Scientist: The target is a polymer-forming cytoskeletal protein from Alphaproteobacteria: MARPPFPPTPNAPPAPGGARPGAPGAAVAKKENDRRTLVVGRGISVQGTIQDAERLVVEGTVESSLINASELQIAQGGVFKGEVEVEDAELAGTIDGTLTVRGSLTIRSTGRLLGKAKCRRLKVEDGGQVTGQLEMITTPAAPAAAPATPPRPAAE

The starting minibinder is: SHYHFPVKIVRLSVDDNDVLHIVFEKGDRLTLSADEPPEEALGLVIWARRDADGRPEFFIEAQ

Computed backbone of the complex, before any changes:
Amino acid sequence: MARPPFPPTPNAPPAPGGARPGAPGAAVAKKENDRRTLVVGRGISVQGTIQDAERLVVEGTVESSLINASELQIAQGGVFKGEVEVEDAELAGTIDGTLTVRGSLTIRSTGRLLGKAKCRRLKVEDGGQVTGQLEMITTPAAPAAAPATPPRPAAE
Amino acid sequence: SHYHFPVKIVRLSVDDNDVLHIVFEKGDRLTLSADEPPEEALGLVIWARRDADGRPEFFIEAQ
Repeated sequence: MARPPFPPTPNAPPAPGGARPGAPGAAVAKKENDRRTLVVGRGISVQGTIQDAERLVVEGTVESSLINASELQIAQGGVFKGEVEVEDAELAGTIDGTLTVRGSLTIRSTGRLLGKAKCRRLKVEDGGQVTGQLEMITTPAAPAAAPATPPRPAAE
Repeated sequence: SHYHFPVKIVRLSVDDNDVLHIVFEKGDRLTLSADEPPEEALGLVIWARRDADGRPEFFIEAQ
């Protein structure tokens, strides 16, 4: 009993298409400012090492050996213990460890610095507190005592 | 070139009168009201401004 081999090629091959969408080598790969961001969310506790993060956001608890990143943000309720070195940091939670900020450290109104920190520039909002040790990094190459020039014009 | 000793702060807070208080490791103290002009003392430059809500913000740099 011979069946016609109507190839019900059940997985029928596709006909050739013209241009393939989404394949061409002239891909317009959008240049992303790829920032490797790690967020330790509320209720999460991390103990260990963190590597290759450019931006670290702590809403939960982190206890770590030395972390290098570009930006640290400790949100309200966040707690950091350990060592971290960044260019810039914002503290709305609590740090109890060693923080090195090569640029600007901002202590927001809920921020509590209980450990040790180093920074070049410090901004403190009303309610922010330092109760540990804060070491101001000096840059003696160009002594500039220009406090008579406010960074923003006063209203008067 | 003089790379000076780090300026070490052991306590920093803002009181209810919008005055910044800084206590140094060696017991020295520095204050600045939010409405006073910038001050240079104890190896620091400090100044203040008020934000859009009228709250004080204080800025500290070592020099």

Colleague: All structures and binding outcomes here come from computation, not measurement.

Scientist: The binder's His2 and Glu40 make no steady target contact. Does H2M with E40W improve the fit?

Colleague: No, predicted binding worsens greatly, and no reliable pose emerges. The original contacts don't explain why.

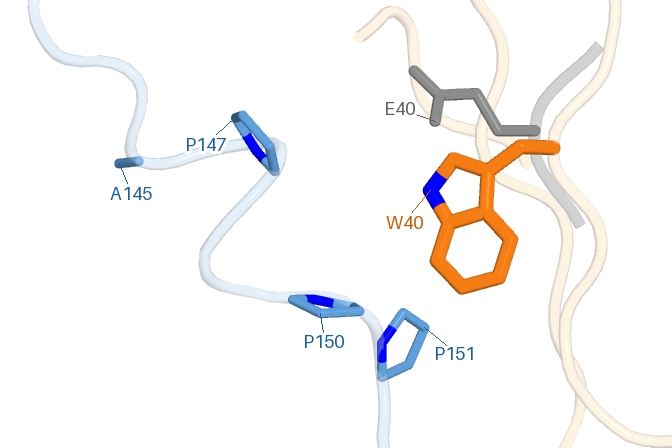
E40W with target Ala145, Pro147, Pro150 and Pro151; old side chains are gray, new ones orange and target residues blue. Each close-up shows one of several predicted models, with close polar atoms joined by dashes; the discussion ignores those that don't recur across predictions.

Scientist: Binder Ile9 rests against target Leu134, their backbones hydrogen-bonded, while binder Val10 grazes target Val130 to Gly132. Is a variant with I9Q, V10H and E40Y predicted to bind more strongly?

Colleague: No, it appears far weaker, with no dependable placement. Polar glutamine may suit the greasy leucine poorly, though any of the mutations could contribute.

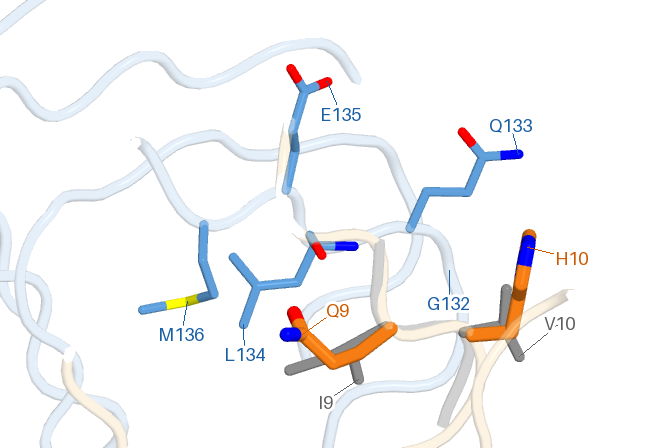
I9Q and V10H on the earlier pose, with target Gly132 to Met136.

Scientist: I9M alters that same contact, and L44V shortens a leucine lying against target Met136. Is binding tighter or looser?

Colleague: Much looser, in the prediction, and the binder relocates. Its Met9 meets target Ile44 and makes backbone hydrogen bonds with target Ser45 and Gln47, while its Val44 brushes that isoleucine. Disturbing both nonpolar contacts may undermine the original site.

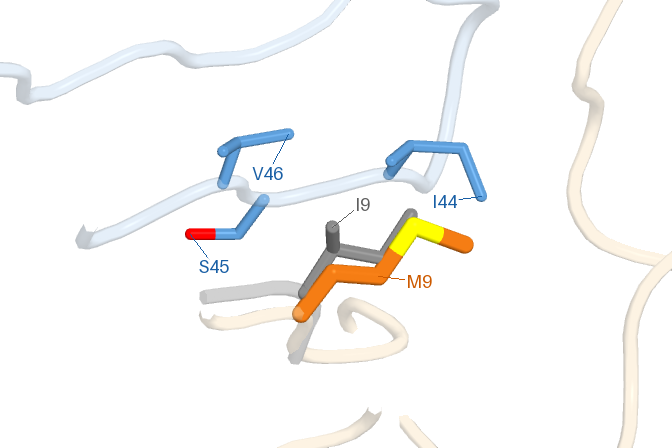
I9M with target Ile44, Ser45 and Val46, the old binder overlaid on the new pose.

Scientist: Binder Glu61 lies against target Arg121, and binder Ala62 against target Met136. Do E61Q and A62I improve complementarity?

Colleague: No, computed binding falls sharply, leaving the pose uncertain. Losing a negative charge beside arginine could hurt, as could crowding the methionine.

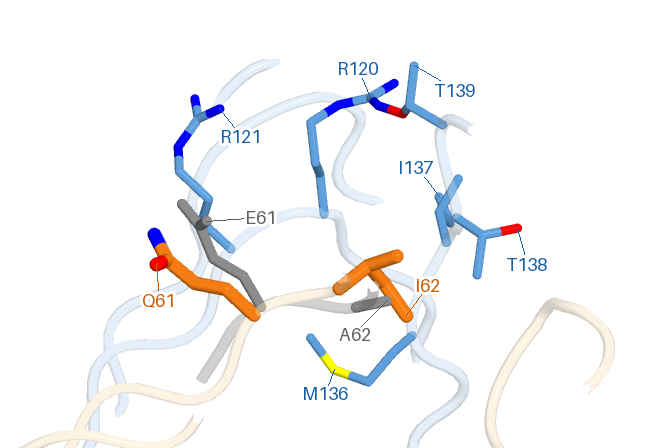
E61Q and A62I on the earlier pose, with target Arg120, Arg121 and Met136.

Scientist: Binder Arg49 sits near the similarly charged target Lys123. Does R49K, with I9V and V10I in the first strand, strengthen binding?

Colleague: No, it is predicted to be far weaker, without a convincing pose. Lysine keeps the repulsion, and the shorter valine may reach target Leu134 less well.

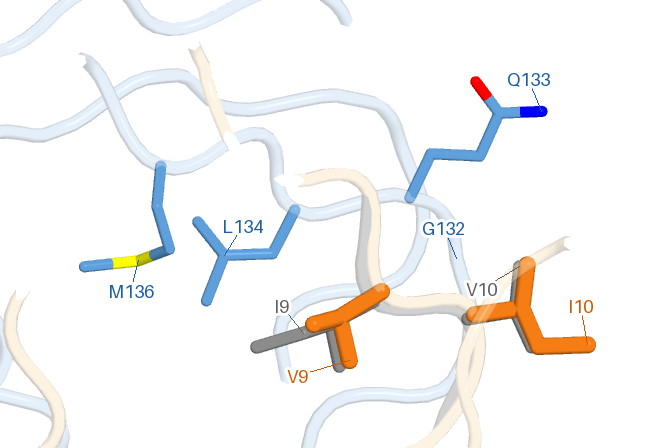
I9V and V10I on the earlier pose, with target Gly132, Gln133 and Leu134.

Scientist: What about K8R, V10T and D53R? In the binder, Lys8 leans on target Glu135, Val10 makes only glancing contact, and Asp53 has no regular partner. Tighter or looser?

Colleague: Far looser, as modelled, with no settled arrangement. Arginine preserves the charge at position 8, so the contacts offer no clear cause.

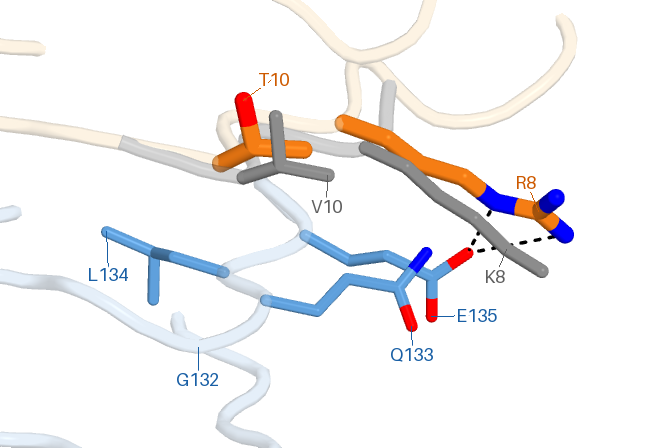
K8R and V10T with target Gly132 to Glu135.

Scientist: Binder Phe58 pairs its backbone with target Val124. Does F58Y improve the interface alongside I9E and R49N, beside target Leu134 and Lys123 respectively?

Colleague: No, predicted binding is much worse, and the binder cannot be placed reliably. A charge against leucine may cost more than relieving the repulsion gains.

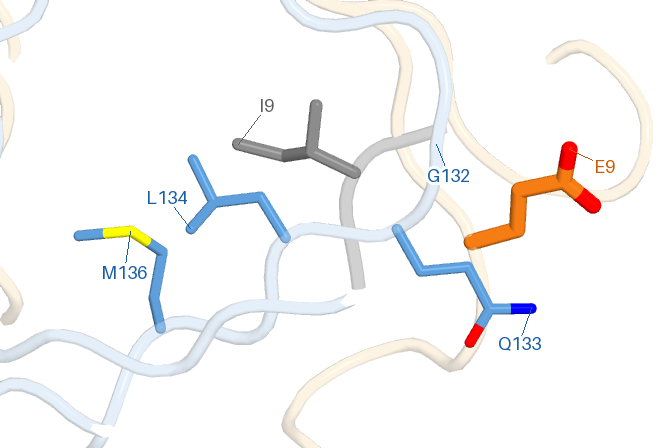
I9E on the earlier pose, with target Gln133, Leu134 and Met136.

Scientist: E40T changes a noncontacting position, and E61D shortens the side chain against target Arg121. Is stronger binding expected?

Colleague: No, much weaker, with an unresolved pose. Aspartate keeps the charge, so reach may matter, although this variant cannot separate that from losing binder Glu40.

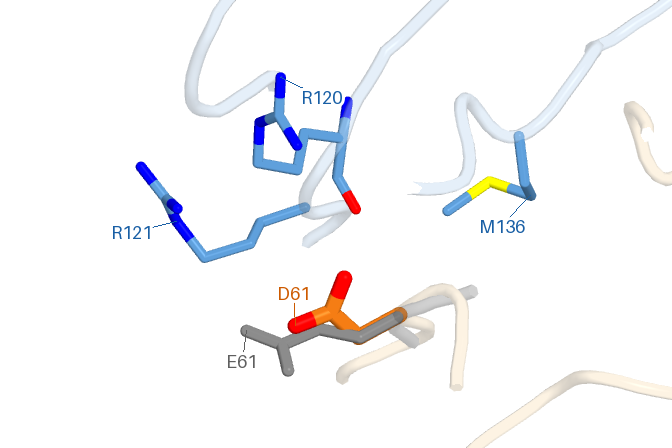
E61D on the earlier pose, with target Arg120, Arg121 and Met136.

Scientist: Suppose H2M, outside the steady contacts, accompanies I9Y, beside target Leu134. Does the grip tighten or loosen?

Colleague: The predicted grip loosens greatly, and no trustworthy pose remains. Tyrosine may be too bulky there, but H2M has not been tested alone.

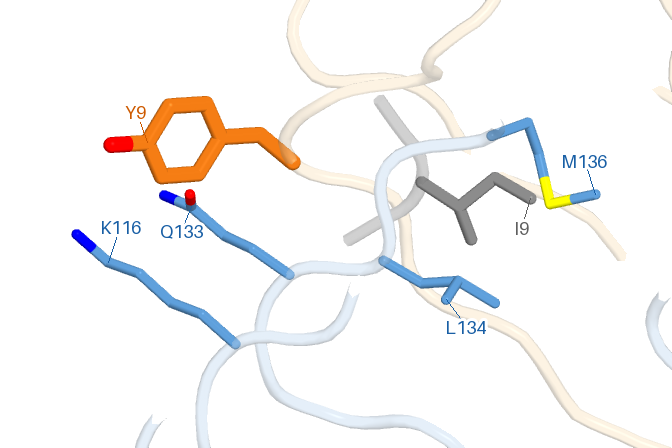
I9Y on the earlier pose, with target Lys116, Leu134 and Met136.

Scientist: Binder Glu57 forms a salt bridge with target Lys123. Binder Ile60 touches target Leu122 and Met136, bonding to the leucine's backbone. Do E57R, I60W and E61K fit better?

Colleague: No, computed binding deteriorates badly, with no clear docking position. The charge reversals probably repel target Lys123 and Arg121, and tryptophan may obstruct the strand pairing.

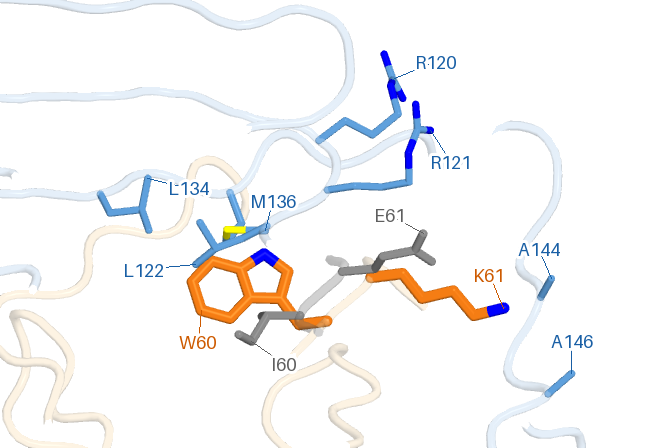
I60W and E61K on the earlier pose, with target Arg121, Leu122 and Met136.

Scientist: Is H2Q with V10I and F58L predicted to bind more strongly? Of those binder positions, only Phe58 has a firm contact, its backbone bond to target Val124.

Colleague: No, it appears far weaker, and its placement is doubtful. Leucine could make the same backbone bond, so the contacts leave this unexplained.

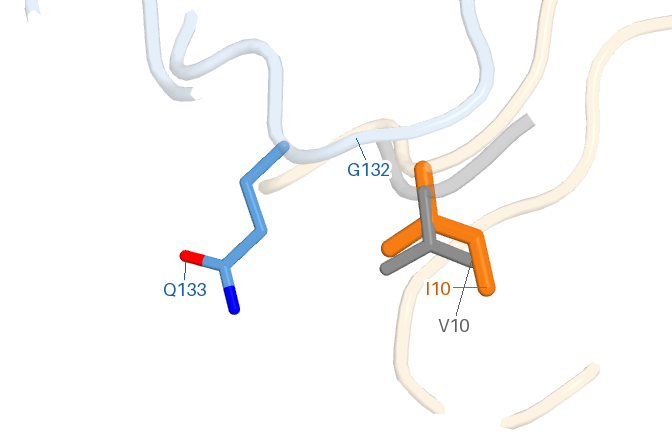
V10I on the earlier pose, with target Gly132 and Gln133.

Scientist: Binder Pro6 touches target Glu135, and binder Ser13 skims target Gly128 and Gln129. How do P6N and S13F fare with E57W, which replaces the salt-bridging glutamate?

Colleague: Predicted binding is about the same, so the starting design stays. In a shifted pose, binder Asn6 hydrogen-bonds to target Glu135, binder Phe13 still only skims, and binder Trp57 lies against target Thr106, Arg108 and Glu125. Binder Arg49 also leaves target Lys123. New contacts and reduced repulsion may offset the lost bridge.

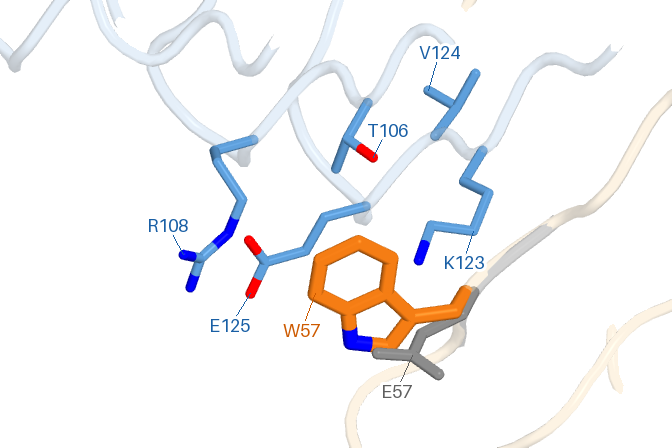
E57W with target Thr106, Arg108, Lys123 and Glu125.

Scientist: Does L32M with I60A improve complementarity? Binder Leu32 has no lasting contact, whereas Ile60 presses against target Leu122 and Met136.

Colleague: Yes, predicted binding improves, making this the best design so far. The pose shifts, and binder Ala60 gives up the side-chain contacts but keeps the backbone bond to target Leu122. A smaller residue may let the strands settle together, although L32M could contribute.

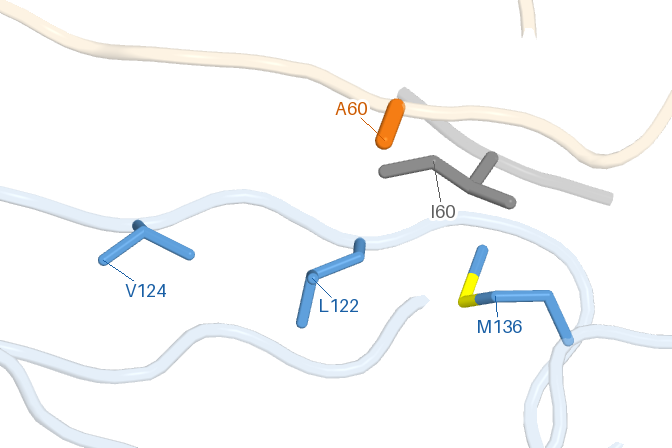
I60A with target Leu122, Val124 and Met136.

Scientist: In that design, binder Asp18 is near the like-charged target Asp126, and binder Phe59 and Glu61 rest on target Lys123 and Arg121. Do D18Y, F59L and E61D strengthen binding?

Colleague: No, the modelled binding is far weaker, with no credible pose. Losing the ring against lysine or the reach toward arginine may outweigh any relief from repulsion.

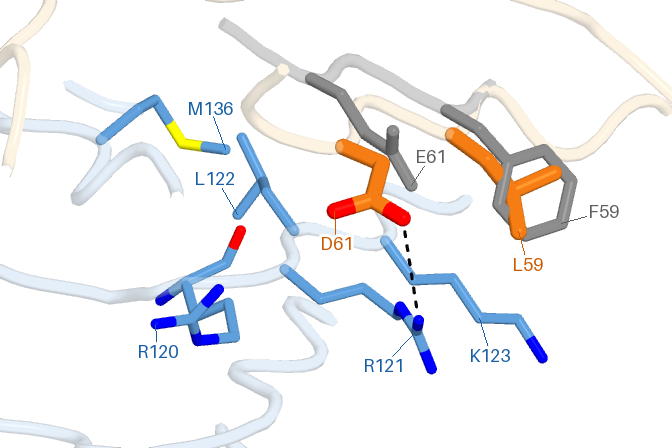
E61D and F59L with target Arg120 to Lys123.

Scientist: Binder Val7 now touches target Met136 as well as bonding to its backbone. With V7P, plus V10T and S13F at the glancing positions, is binding tighter or looser?

Colleague: Tighter than the best design so far, by prediction, and all three carry forward. Binder Pro7 retains valine's contacts, Phe13 remains marginal, and Thr10 gains a backbone hydrogen bond with target Gly132. Extended strand pairing may explain the gain, but V10T also appears in an earlier, much weaker variant, so context seems to matter.

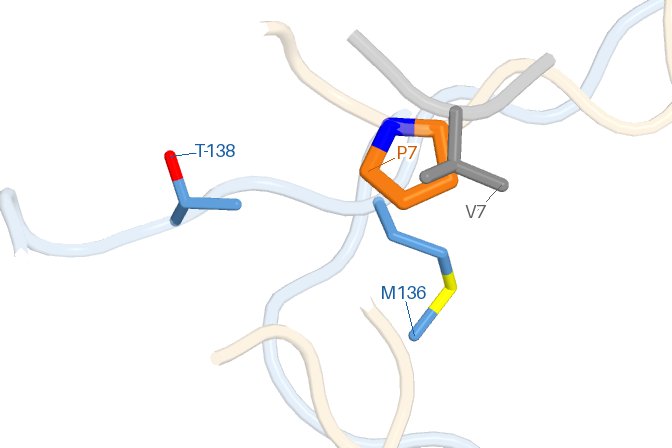
V7P with target Met136 and Thr138.

Scientist: Do D16K, D18E and D51N improve the match? Binder Asp16 and Asp51 lack steady partners, and its Asp18 still neighbors target Asp126.

Colleague: Yes, computed binding improves, and this becomes the best design so far. The contacts don't show why: binder Lys16 and Asn51 gain none, and Glu18 keeps the unfavorable charge pairing. Perhaps a less negative binder suits that acidic part of the target.

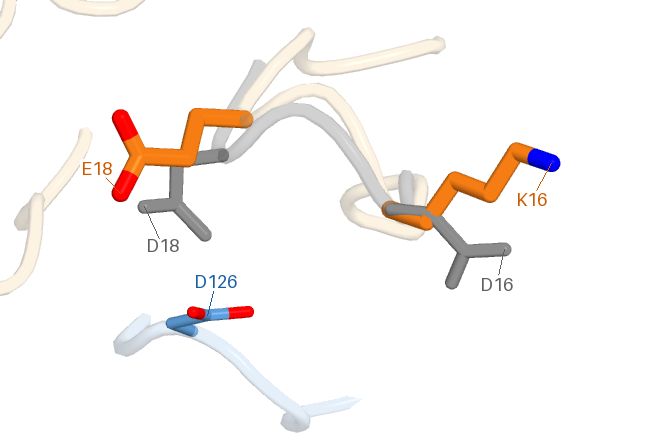
D18E and D16K with target Asp126.

Scientist: Binder Phe5 brushes target Thr138, binder Pro38 has no stable contact, and binder Phe58 pairs with target Val124. Is F5L with P38L and F58N expected to bind more strongly?

Colleague: No, far more weakly, with no well-defined complex. Asparagine favors strands less than phenylalanine does. Given the tyrosine and leucine variants, phenylalanine's particular shape and nonpolar character may support this strand.

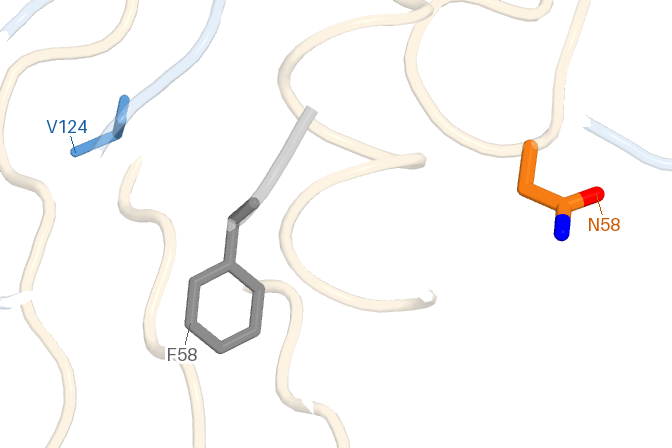
F58N on the earlier pose, with target Val124.

Scientist: Binder Val14 and Arg55 both touch target Asp126, the arginine forming a salt bridge. Do V14N and R55Y tighten or loosen binding?

Colleague: They loosen it in the prediction. Binder Asn14 still meets the aspartate, but Tyr55 has no steady contact, so the lost salt bridge is the likeliest cause.

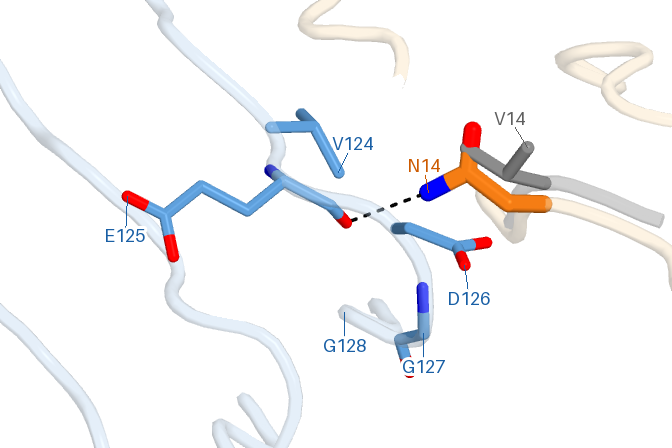
V14N with target Val124 to Gly128.

Scientist: I9G removes the side chain against target Leu134, and E25D shortens one that grazes target Gln133. Does the fit improve?

Colleague: No, predicted binding worsens greatly. Binder Gly9 loses both packing and backbone bonding with that leucine, merely brushing target Gly132. Binder Asp25 and Thr10 now rest against target Gln133, the threonine also reaching Leu134, but binder Lys8 and Ala62 lose their contacts with target Glu135 and Met136. Flexible glycine probably loosens this end of the interface.

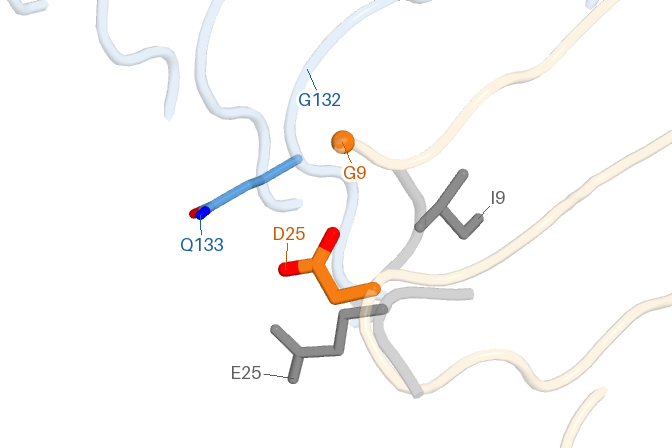
I9G and E25D with target Gly132 and Gln133, the old binder overlaid on the new pose.

Scientist: Which design is best overall?

Colleague: The one carrying V7P, V10T, S13F, D16K, D18E, L32M, D51N and I60A. It is predicted to bind far better than the start, with a confidently modelled interface: SHYHFPPKITRLFVDKNEVLHIVFEKGDRLTMSADEPPEEALGLVIWARRNADGRPEFFAEAQ

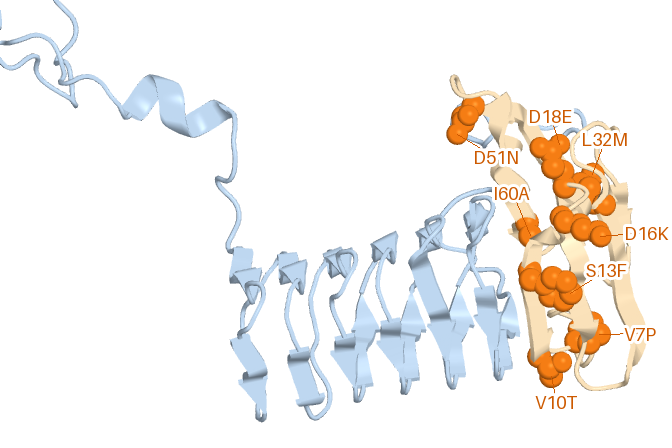
The final complex, with the target pale blue, the binder pale orange and side chains differing from the start as orange spheres.

Scientist: What does this target want from a binder?

Colleague: The predictions favor backbone pairing along two binder strands. Binder Ile9, Thr10 and Leu12 bond to target Leu134, Gly132 and Val130, while binder Phe58 and Ala60 bond to target Val124 and Leu122. Nonpolar side chains accompany that pairing: binder Ile9 on target Leu134, binder Leu12 on target Val124 and Val130, and binder Pro6, Leu44 and Ala62 around target Met136. Small alanine suits position 60.

Charged target residues favor opposite charges: binder Arg55 for target Asp126, binder Glu61 for target Arg121, and binder Lys8 for target Glu135. Target Lys123 meets binder Phe59 and Glu57, although one variant tolerates tryptophan at 57.

The predictions discourage replacing binder Ile9 or Phe58, shortening Glu61 or changing its charge, giving up Arg55, and adding bulk at 60 or 62. Since every variant combines mutations, these preferences are inferences, best supported where different substitutions point the same way, as at position 9.